# A minibinder for a glycine betaine monooxygenase reductase domain

The binder covered a surface of strands, loops and the start of a helix on its target, the FAD-binding FR-type domain of the glycine betaine monooxygenase reductase subunit from Pseudomonas aeruginosa. This 85-residue minibinder made contact through its second and third helices and the loop between them.

Target sequence: NGRHLVRCVKVIQETWDVRTFCFMADQPILFFFKPGQFVTLELEIDGEPVMRSYTISSSPSVPYSFSITIKRVPGGRVSNWLHDNLKEGQELPVHGPVGLFNAI

Starting binder: HSPEEEEALIREIERRLRDFLRAIRNNNFSERRLRRLGQRFWQDIWRLLAASGIYTLEVFLKIDEALNHGMDLVEEKIREVRRRQ

The two are predicted to dock like this:
């Protein structure tokens, strides 16, 4: 549960305003998480560092990857940026998985 | 978990967001205070999820939406504070 460089390996358009982004590490690793855990994305938007947490939406029984599912928030900076800019093949640092009931 | 419990959790998340947004909008907090309040809001929402045990996609979408909305406002207010200098 640390900082990982991950690659977006798939983008799924679920509805007009909801996308699921699937990630794997650049080295084969396993992601150990439980339902309700989240990752924190390390982003740069308009030249500024931004950190945002998203709930892991994929099954922990498939630990080779993880997914987050993101609905556009009207006027929202990060959700819209992710929908507009995060594409298959792109890498970003993430922190976690982490949950408050599992944090120490 | 019942549909009624899930809907009640979603309404509670929405209420906490409204209260948070009102507090941030109606006060001239310092940058340090804004960051602390944002962190507390973030922790409170995750604690609410953990206490509920309701781990559905609908709840996840609402939580992510609420946290993003709250953080967007905090960041906007921090930029305003920096511009006043």
């Amino acid at each position: 549960n640390g900082r990982h460089l991950v690659r977006c390996v798939k983008v799924i358009q679920e509805t007009w305003d909801v996308r699921t982004f699937c990630f794997m590490a650049d080295q084969p690793i396993l992601f150990f998480f439980k339902p309700g855990q989240f990752v924190t994305l390390e982003l740069e938007i308009d030249g500024e560092p931004v950190m945002r947490s998203y709930t892991i939406s994929s099954s922990p029984s498939v630990p080779y990857s993880f997914s987050i599912t993101i609905k556009r928030v009207p006027g929202g900076r990060v959700s819209n940026w992710l929908h507009d800019n995060l594409k298959e093949g792109q890498e970003l640092p993430v922190h976690g998985p982490v949950g408050l009931f599992n944090a120490i | 978990h019942s549909p009624e419990e899930e809907e009640a959790l979603i309404r509670e998340i929405e209420r906490r967001l409204r209260d948070f947004l009102r507090a941030i909008r109606n006060n001239n907090f310092s940058e340090r205070r804004l960051r602390r309040l944002g962190q507390r809001f973030w922790q409170d929402i995750w604690r609410l999820l953990a206490a509920s045990g309701i781990y559905t996609l609908e709840v996840f979408l609402k939580i992510d939406e609420a946290l993003n909305h709250g953080m967007d406002l905090v960041e906007e207010k921090i930029r305003e504070v920096r511009r006043r200098q």

Nothing was measured in a lab: every structure and outcome came from a model's prediction of the interface. Each mutant was made from the incumbent, the best binder so far, and compared with it.

## The third helix and the loop before it

Asp72→Phe versus the incumbent: far weaker predicted binding. On the third helix, the aspartate had formed a salt bridge with target Arg52 and a hydrogen bond to the backbone of target Arg77. Phenylalanine could supply neither, and the mutant could not be placed reliably.

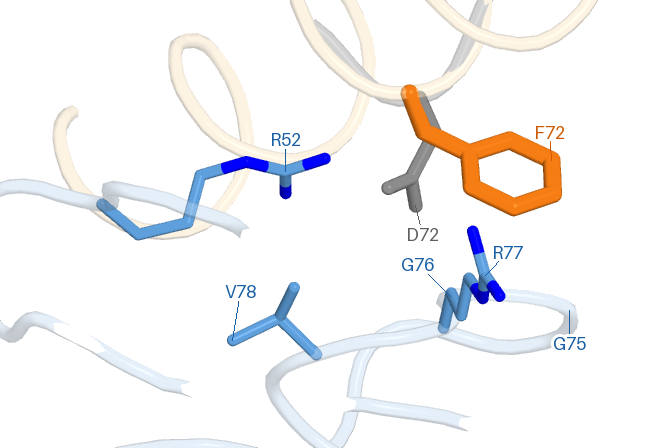
Asp72→Phe overlaid on the earlier pose, with the old side chain gray, the new one orange and target residues, including Arg52 and Arg77, blue. In every panel, a dashed line is a polar contact in that particular model; only those that persist from model to model count as bonds in the text.

When it came to Tyr55→Ile, predicted binding got much worse. This loop tyrosine had rested against target Pro35 and Gly36. No dependable complex emerged, perhaps because a branched side chain covered that turn less well than a flat ring.

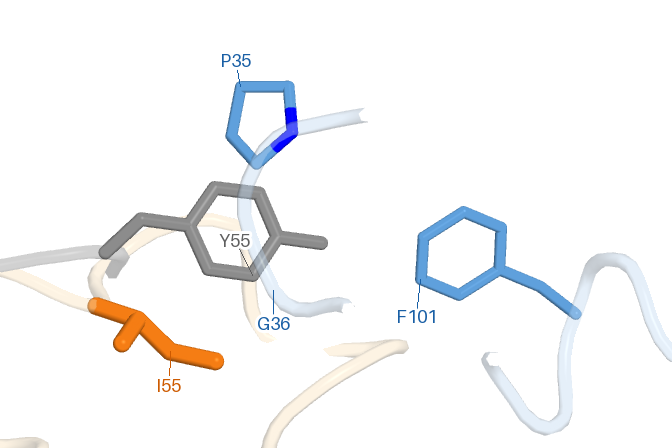
Tyr55→Ile overlaid on the earlier pose, by target Pro35 and Gly36.

The Tyr55→Pro mutant was expected to bind far less avidly than the incumbent. Its placement was uncertain, but proline removed the same ring and may also have constrained the loop's backbone.

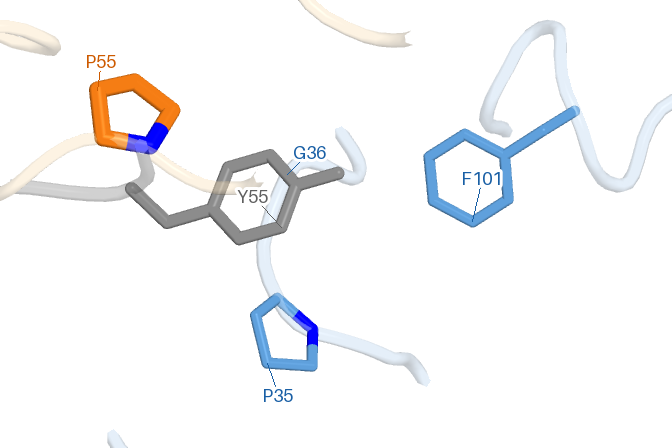
Tyr55→Pro overlaid on the earlier pose, by target Pro35 and Gly36.

The model suggested that Asp72→Trp left affinity much lower than before. No trustworthy arrangement appeared. Like phenylalanine, tryptophan put uncharged bulk where a small acid had paired with target Arg52.

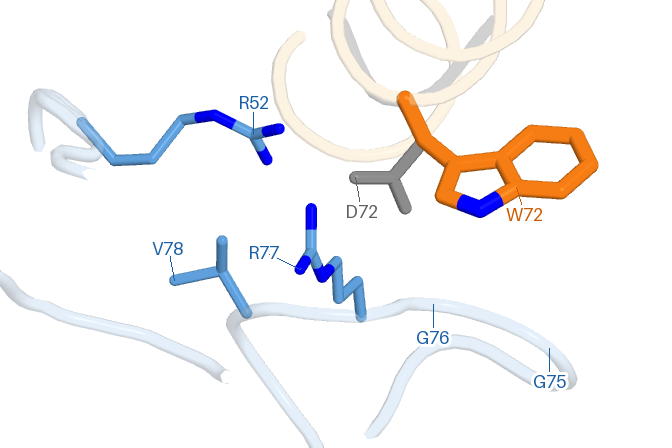
Asp72→Trp overlaid on the earlier pose, by target Arg52 and Arg77.

Within the third helix, Glu65→Arg sharply decreased predicted affinity. The glutamate had lain against target Val73, whereas the mutant found no settled position. Reversing the charge near target Lys71 and Arg72 may have introduced repulsion.

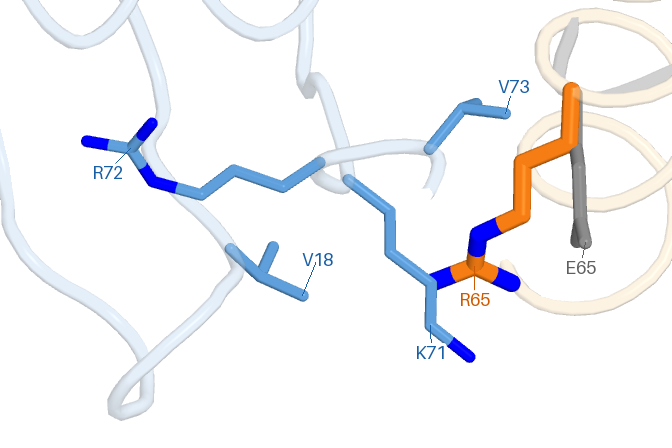
Glu65→Arg overlaid on the earlier pose, by target Lys71, Arg72 and Val73.

Tyr55→Leu versus the incumbent: much weaker modelled binding. The complex was again uncertain. Together with isoleucine and proline, leucine suggested that hydrophobicity alone could not replace tyrosine's fit against target Pro35 and Gly36.

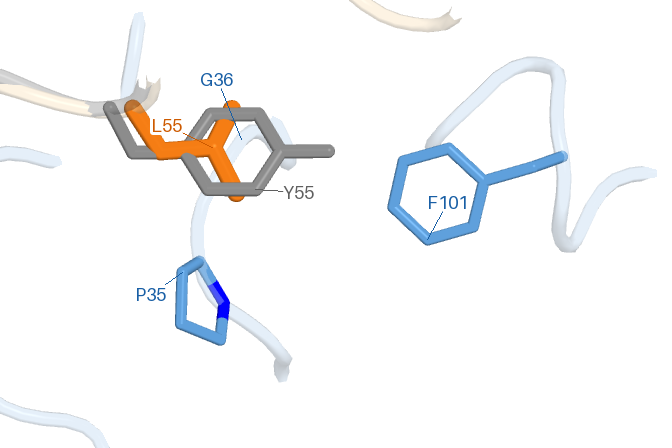
Tyr55→Leu overlaid on the earlier pose, by target Pro35 and Gly36.

With Glu75→Phe, computed binding got far worse. This third-helix glutamate had made another salt bridge to target Arg52, which a neutral ring could not preserve. The mutant had no convincing placement, and the starting design remained the incumbent.

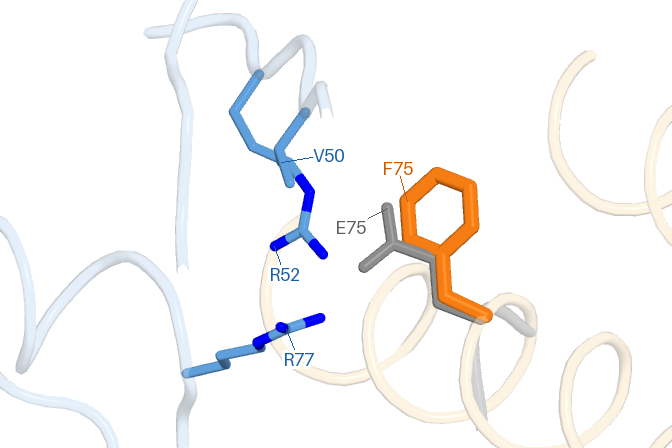
Glu75→Phe overlaid on the earlier pose, by target Val50, Arg52 and Arg77.

The Asn68→Glu mutant was predicted to bind far more avidly, and it became the incumbent. On the third helix, asparagine had hydrogen-bonded to target Arg52 and Tyr54. Glutamate instead nestled against target Val73, Gly76, Val78 and Ser79, accepting hydrogen bonds from the backbone of Arg77, Val78 and Ser79 and from the Ser79 side chain.

Backbone NH groups at the start of a helix lack their usual partners and suit a carboxylate, which plausibly explained the gain. Elsewhere, binder Leu49 met target Gly36 and binder His69 met target Val73, although binder Asp64 lost a hydrogen bond to target Thr55.

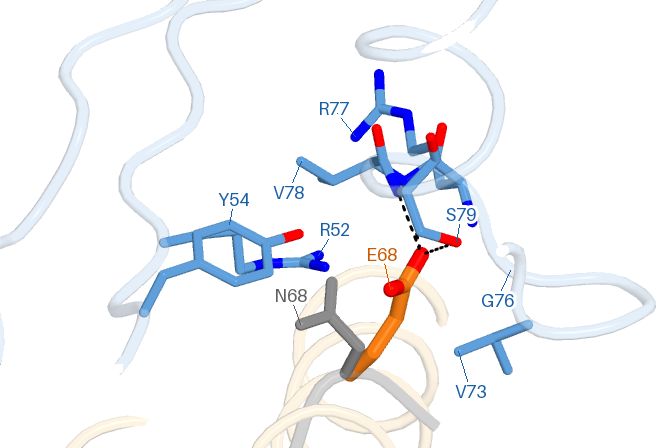
Asn68→Glu with target Arg52, Tyr54, Val73 and Gly76 through Ser79.

The model suggested that Tyr55→Ile, now alongside Glu68, left affinity lower than before. Isoleucine kept contact with target Pro35 but lost Gly36, and a new contact between binder Ala50 and target Leu100 apparently did not compensate. The penalty was milder this time, possibly because Glu68 steadied the complex.

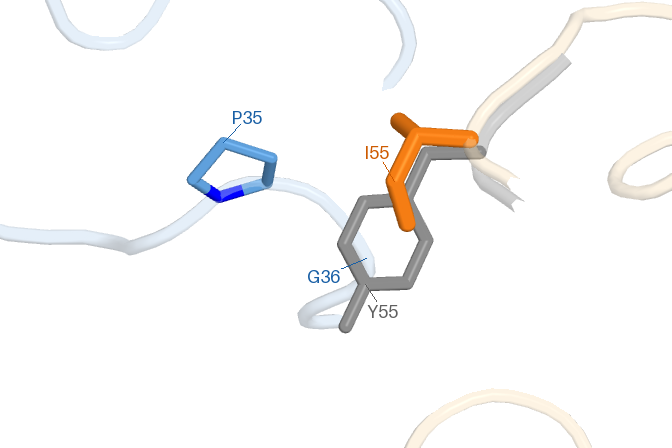
Tyr55→Ile with target Pro35 and Gly36.

## The helices facing target Phe38 and Arg52

Within the second helix, Trp46→Lys greatly increased predicted affinity and was carried forward with Glu68. Both side chains leaned on target Phe38, so the explanation may have lain with their neighbours. Binder Leu49 and Ile63 now reached that ring, and binder Asp64 regained its hydrogen bond to target Thr55.

Replacing a bulky indole with a flexible chain perhaps let the helices settle closer. The gain came despite two lost links: binder Trp42's hydrogen bond to target Ser53 and binder Arg79's salt bridge to target Glu48.

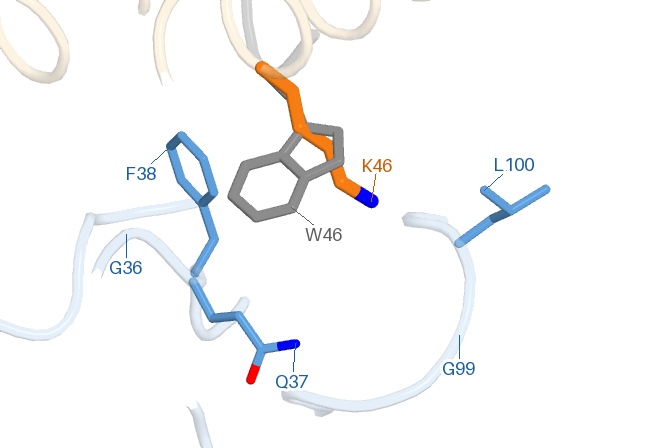
Trp46→Lys with target Phe38 and Leu100.

As for Asp72→Asn, modelled binding got much worse. A hydrogen bond replaced the salt bridge to target Arg52, and the bond to the target Arg77 backbone vanished. Binder Leu49 also left target Phe38, and binder Glu68 lost a hydrogen bond to target Tyr54. Because asparagine is about the size of aspartate, the result pointed to charge.

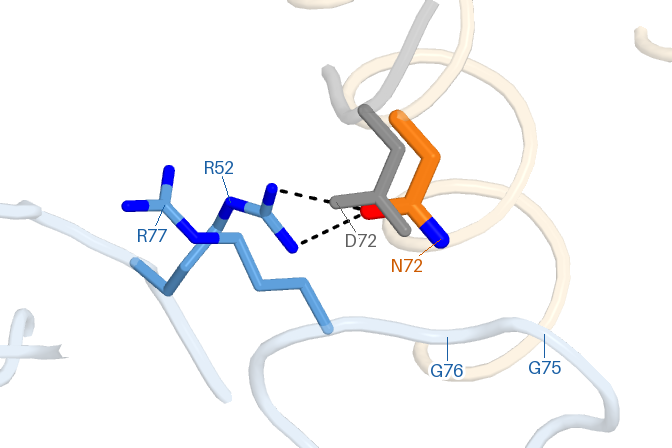
Asp72→Asn with target Arg52 and Arg77.

The Glu75→Phe mutant of this incumbent was expected to bind far less avidly. The glutamate had by now bridged both target Arg52 and Arg77, while phenylalanine held no lasting contact. This basic patch appeared to need an acidic partner.

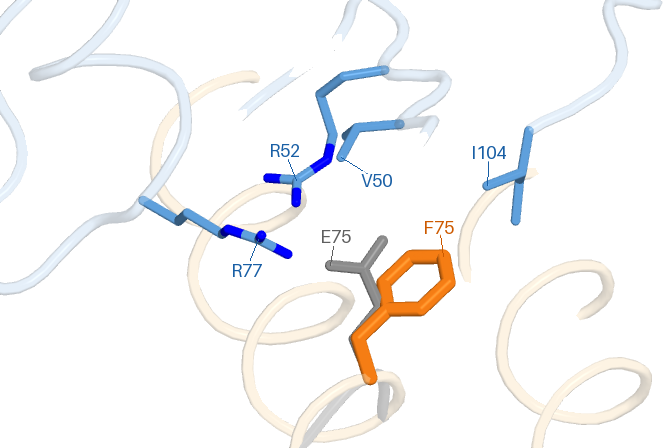
Glu75→Phe with target Val50, Arg52 and Arg77.

The model indicated that Asp72→Tyr left affinity far lower. Tyrosine lost both of aspartate's polar links and made no persistent contact in return. Binder Leu49 also parted from target Phe38, and binder Met71 from target Arg52.

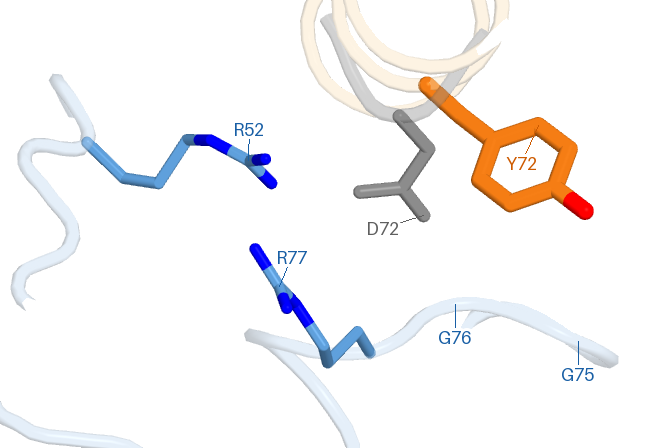
Asp72→Tyr with target Arg52 and Arg77.

In the second helix, Trp42→Glu increased computed affinity and joined Lys46 and Glu68 in the incumbent. Tryptophan had touched target Phe38 and Ser53, whereas glutamate hydrogen-bonded to Ser53. A smaller polar group may have suited that hydroxyl better, even though binder Glu68 gave up its bond to target Tyr54.

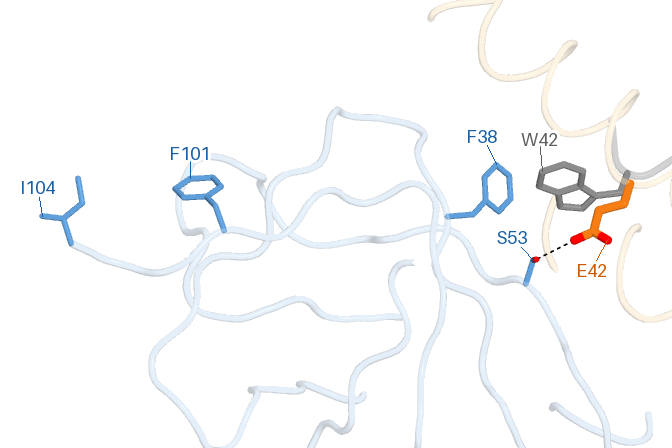
Trp42→Glu with target Phe38 and Ser53.

Within this updated binder, Asp72→Tyr steeply decreased predicted affinity. The ring now lay against target Arg77, but that seemed a poor exchange for the backbone hydrogen bond there and the salt bridge to target Arg52.

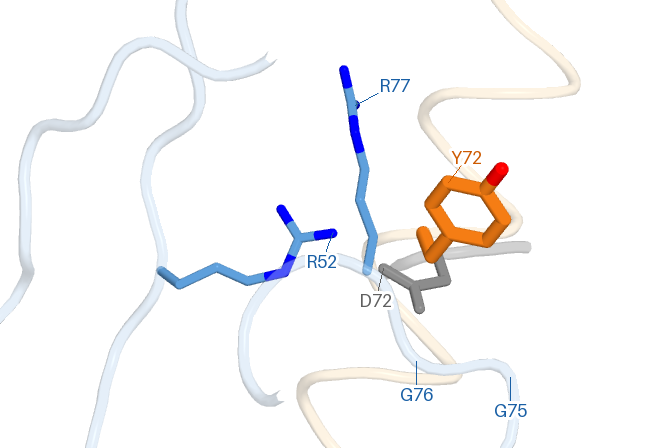
Asp72→Tyr with target Arg52, Gly75, Gly76 and Arg77.

## The contact at binder Met71, and the first helix

Met71→Gln versus the incumbent: about equivalent in predicted binding, so methionine stayed. Both side chains rested on target Arg52 from the third helix, suggesting that a polar chain of similar length could serve.

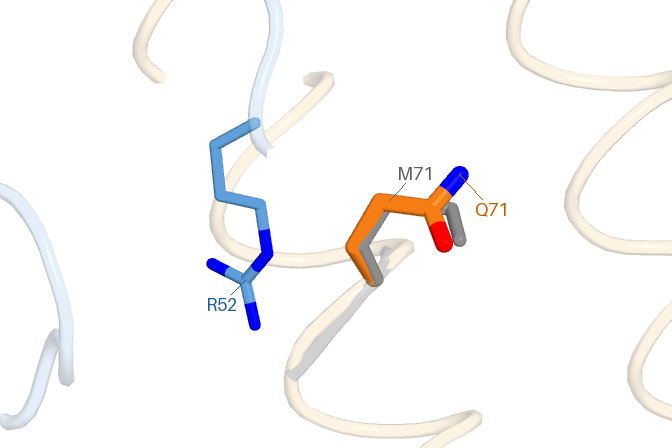
Met71→Gln with target Arg52.

When it came to Ala23→Phe, modelled binding stayed roughly where it was, and the mutation was not kept. Neither residue at this first-helix position engaged the target consistently, so the added ring presumably had nothing to grip.

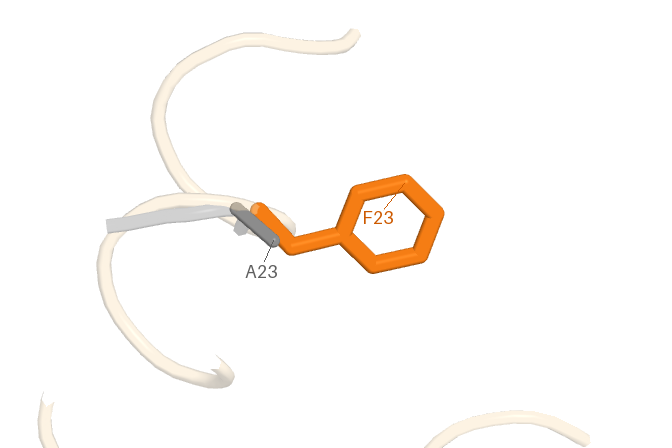
Ala23→Phe, with no target residue close enough to be drawn.

The Met71→Trp mutant was predicted to bind about as well as the incumbent and did not replace it. Tryptophan preserved the contact with target Arg52, while binder Leu67 lost touch with target Phe38. Extra bulk seemed tolerated but unrewarded.

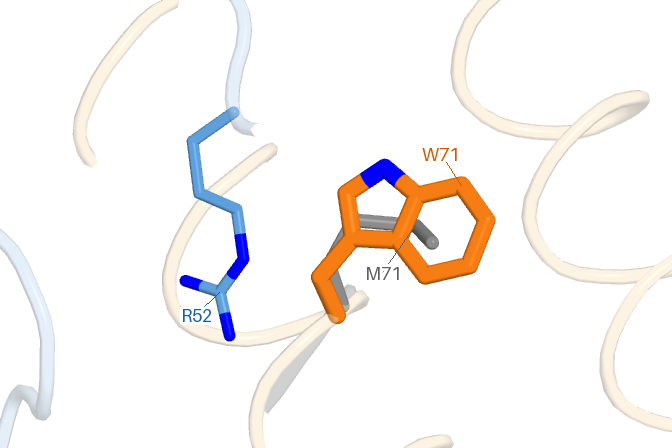
Met71→Trp with target Arg52.

## The interface as a whole

The best design in the series combined Trp42→Glu, Trp46→Lys and Asn68→Glu. Its predicted binding ranked far above that of the start, and its interface was modelled with confidence.

Final binder: HSPEEEEALIREIERRLRDFLRAIRNNNFSERRLRRLGQRFEQDIKRLLAASGIYTLEVFLKIDEALEHGMDLVEEKIREVRRRQ

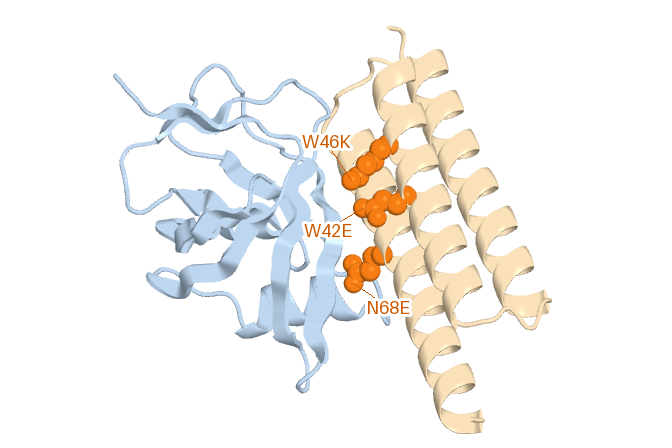
The final complex, with the target pale blue, the binder pale orange and the side chains changed from the start as orange spheres.

Against this target, the predictions favored acids along the binder's third helix. Glu68 capped the target helix at Arg77 through Ser79, Asp72 and Glu75 engaged target Arg52 and Arg77, and Asp64, never itself varied, hydrogen-bonded to target Thr55. In the binder's loop, they favored the flat ring of Tyr55 over target Pro35 and Gly36. On the second helix, they preferred flexible, polar Glu42 and Lys46 to tryptophans, with both bonding to target Ser53 while binder Leu49, Ile63 and Leu67 gathered around target Phe38.

The changes to avoid, by these predictions, were removing the charge at binder position 72 or 75, reversing it at 65, and trading the ring at 55 for an aliphatic side chain. Binder positions 23 and 71 accepted the substitutions tried without any clear predicted benefit.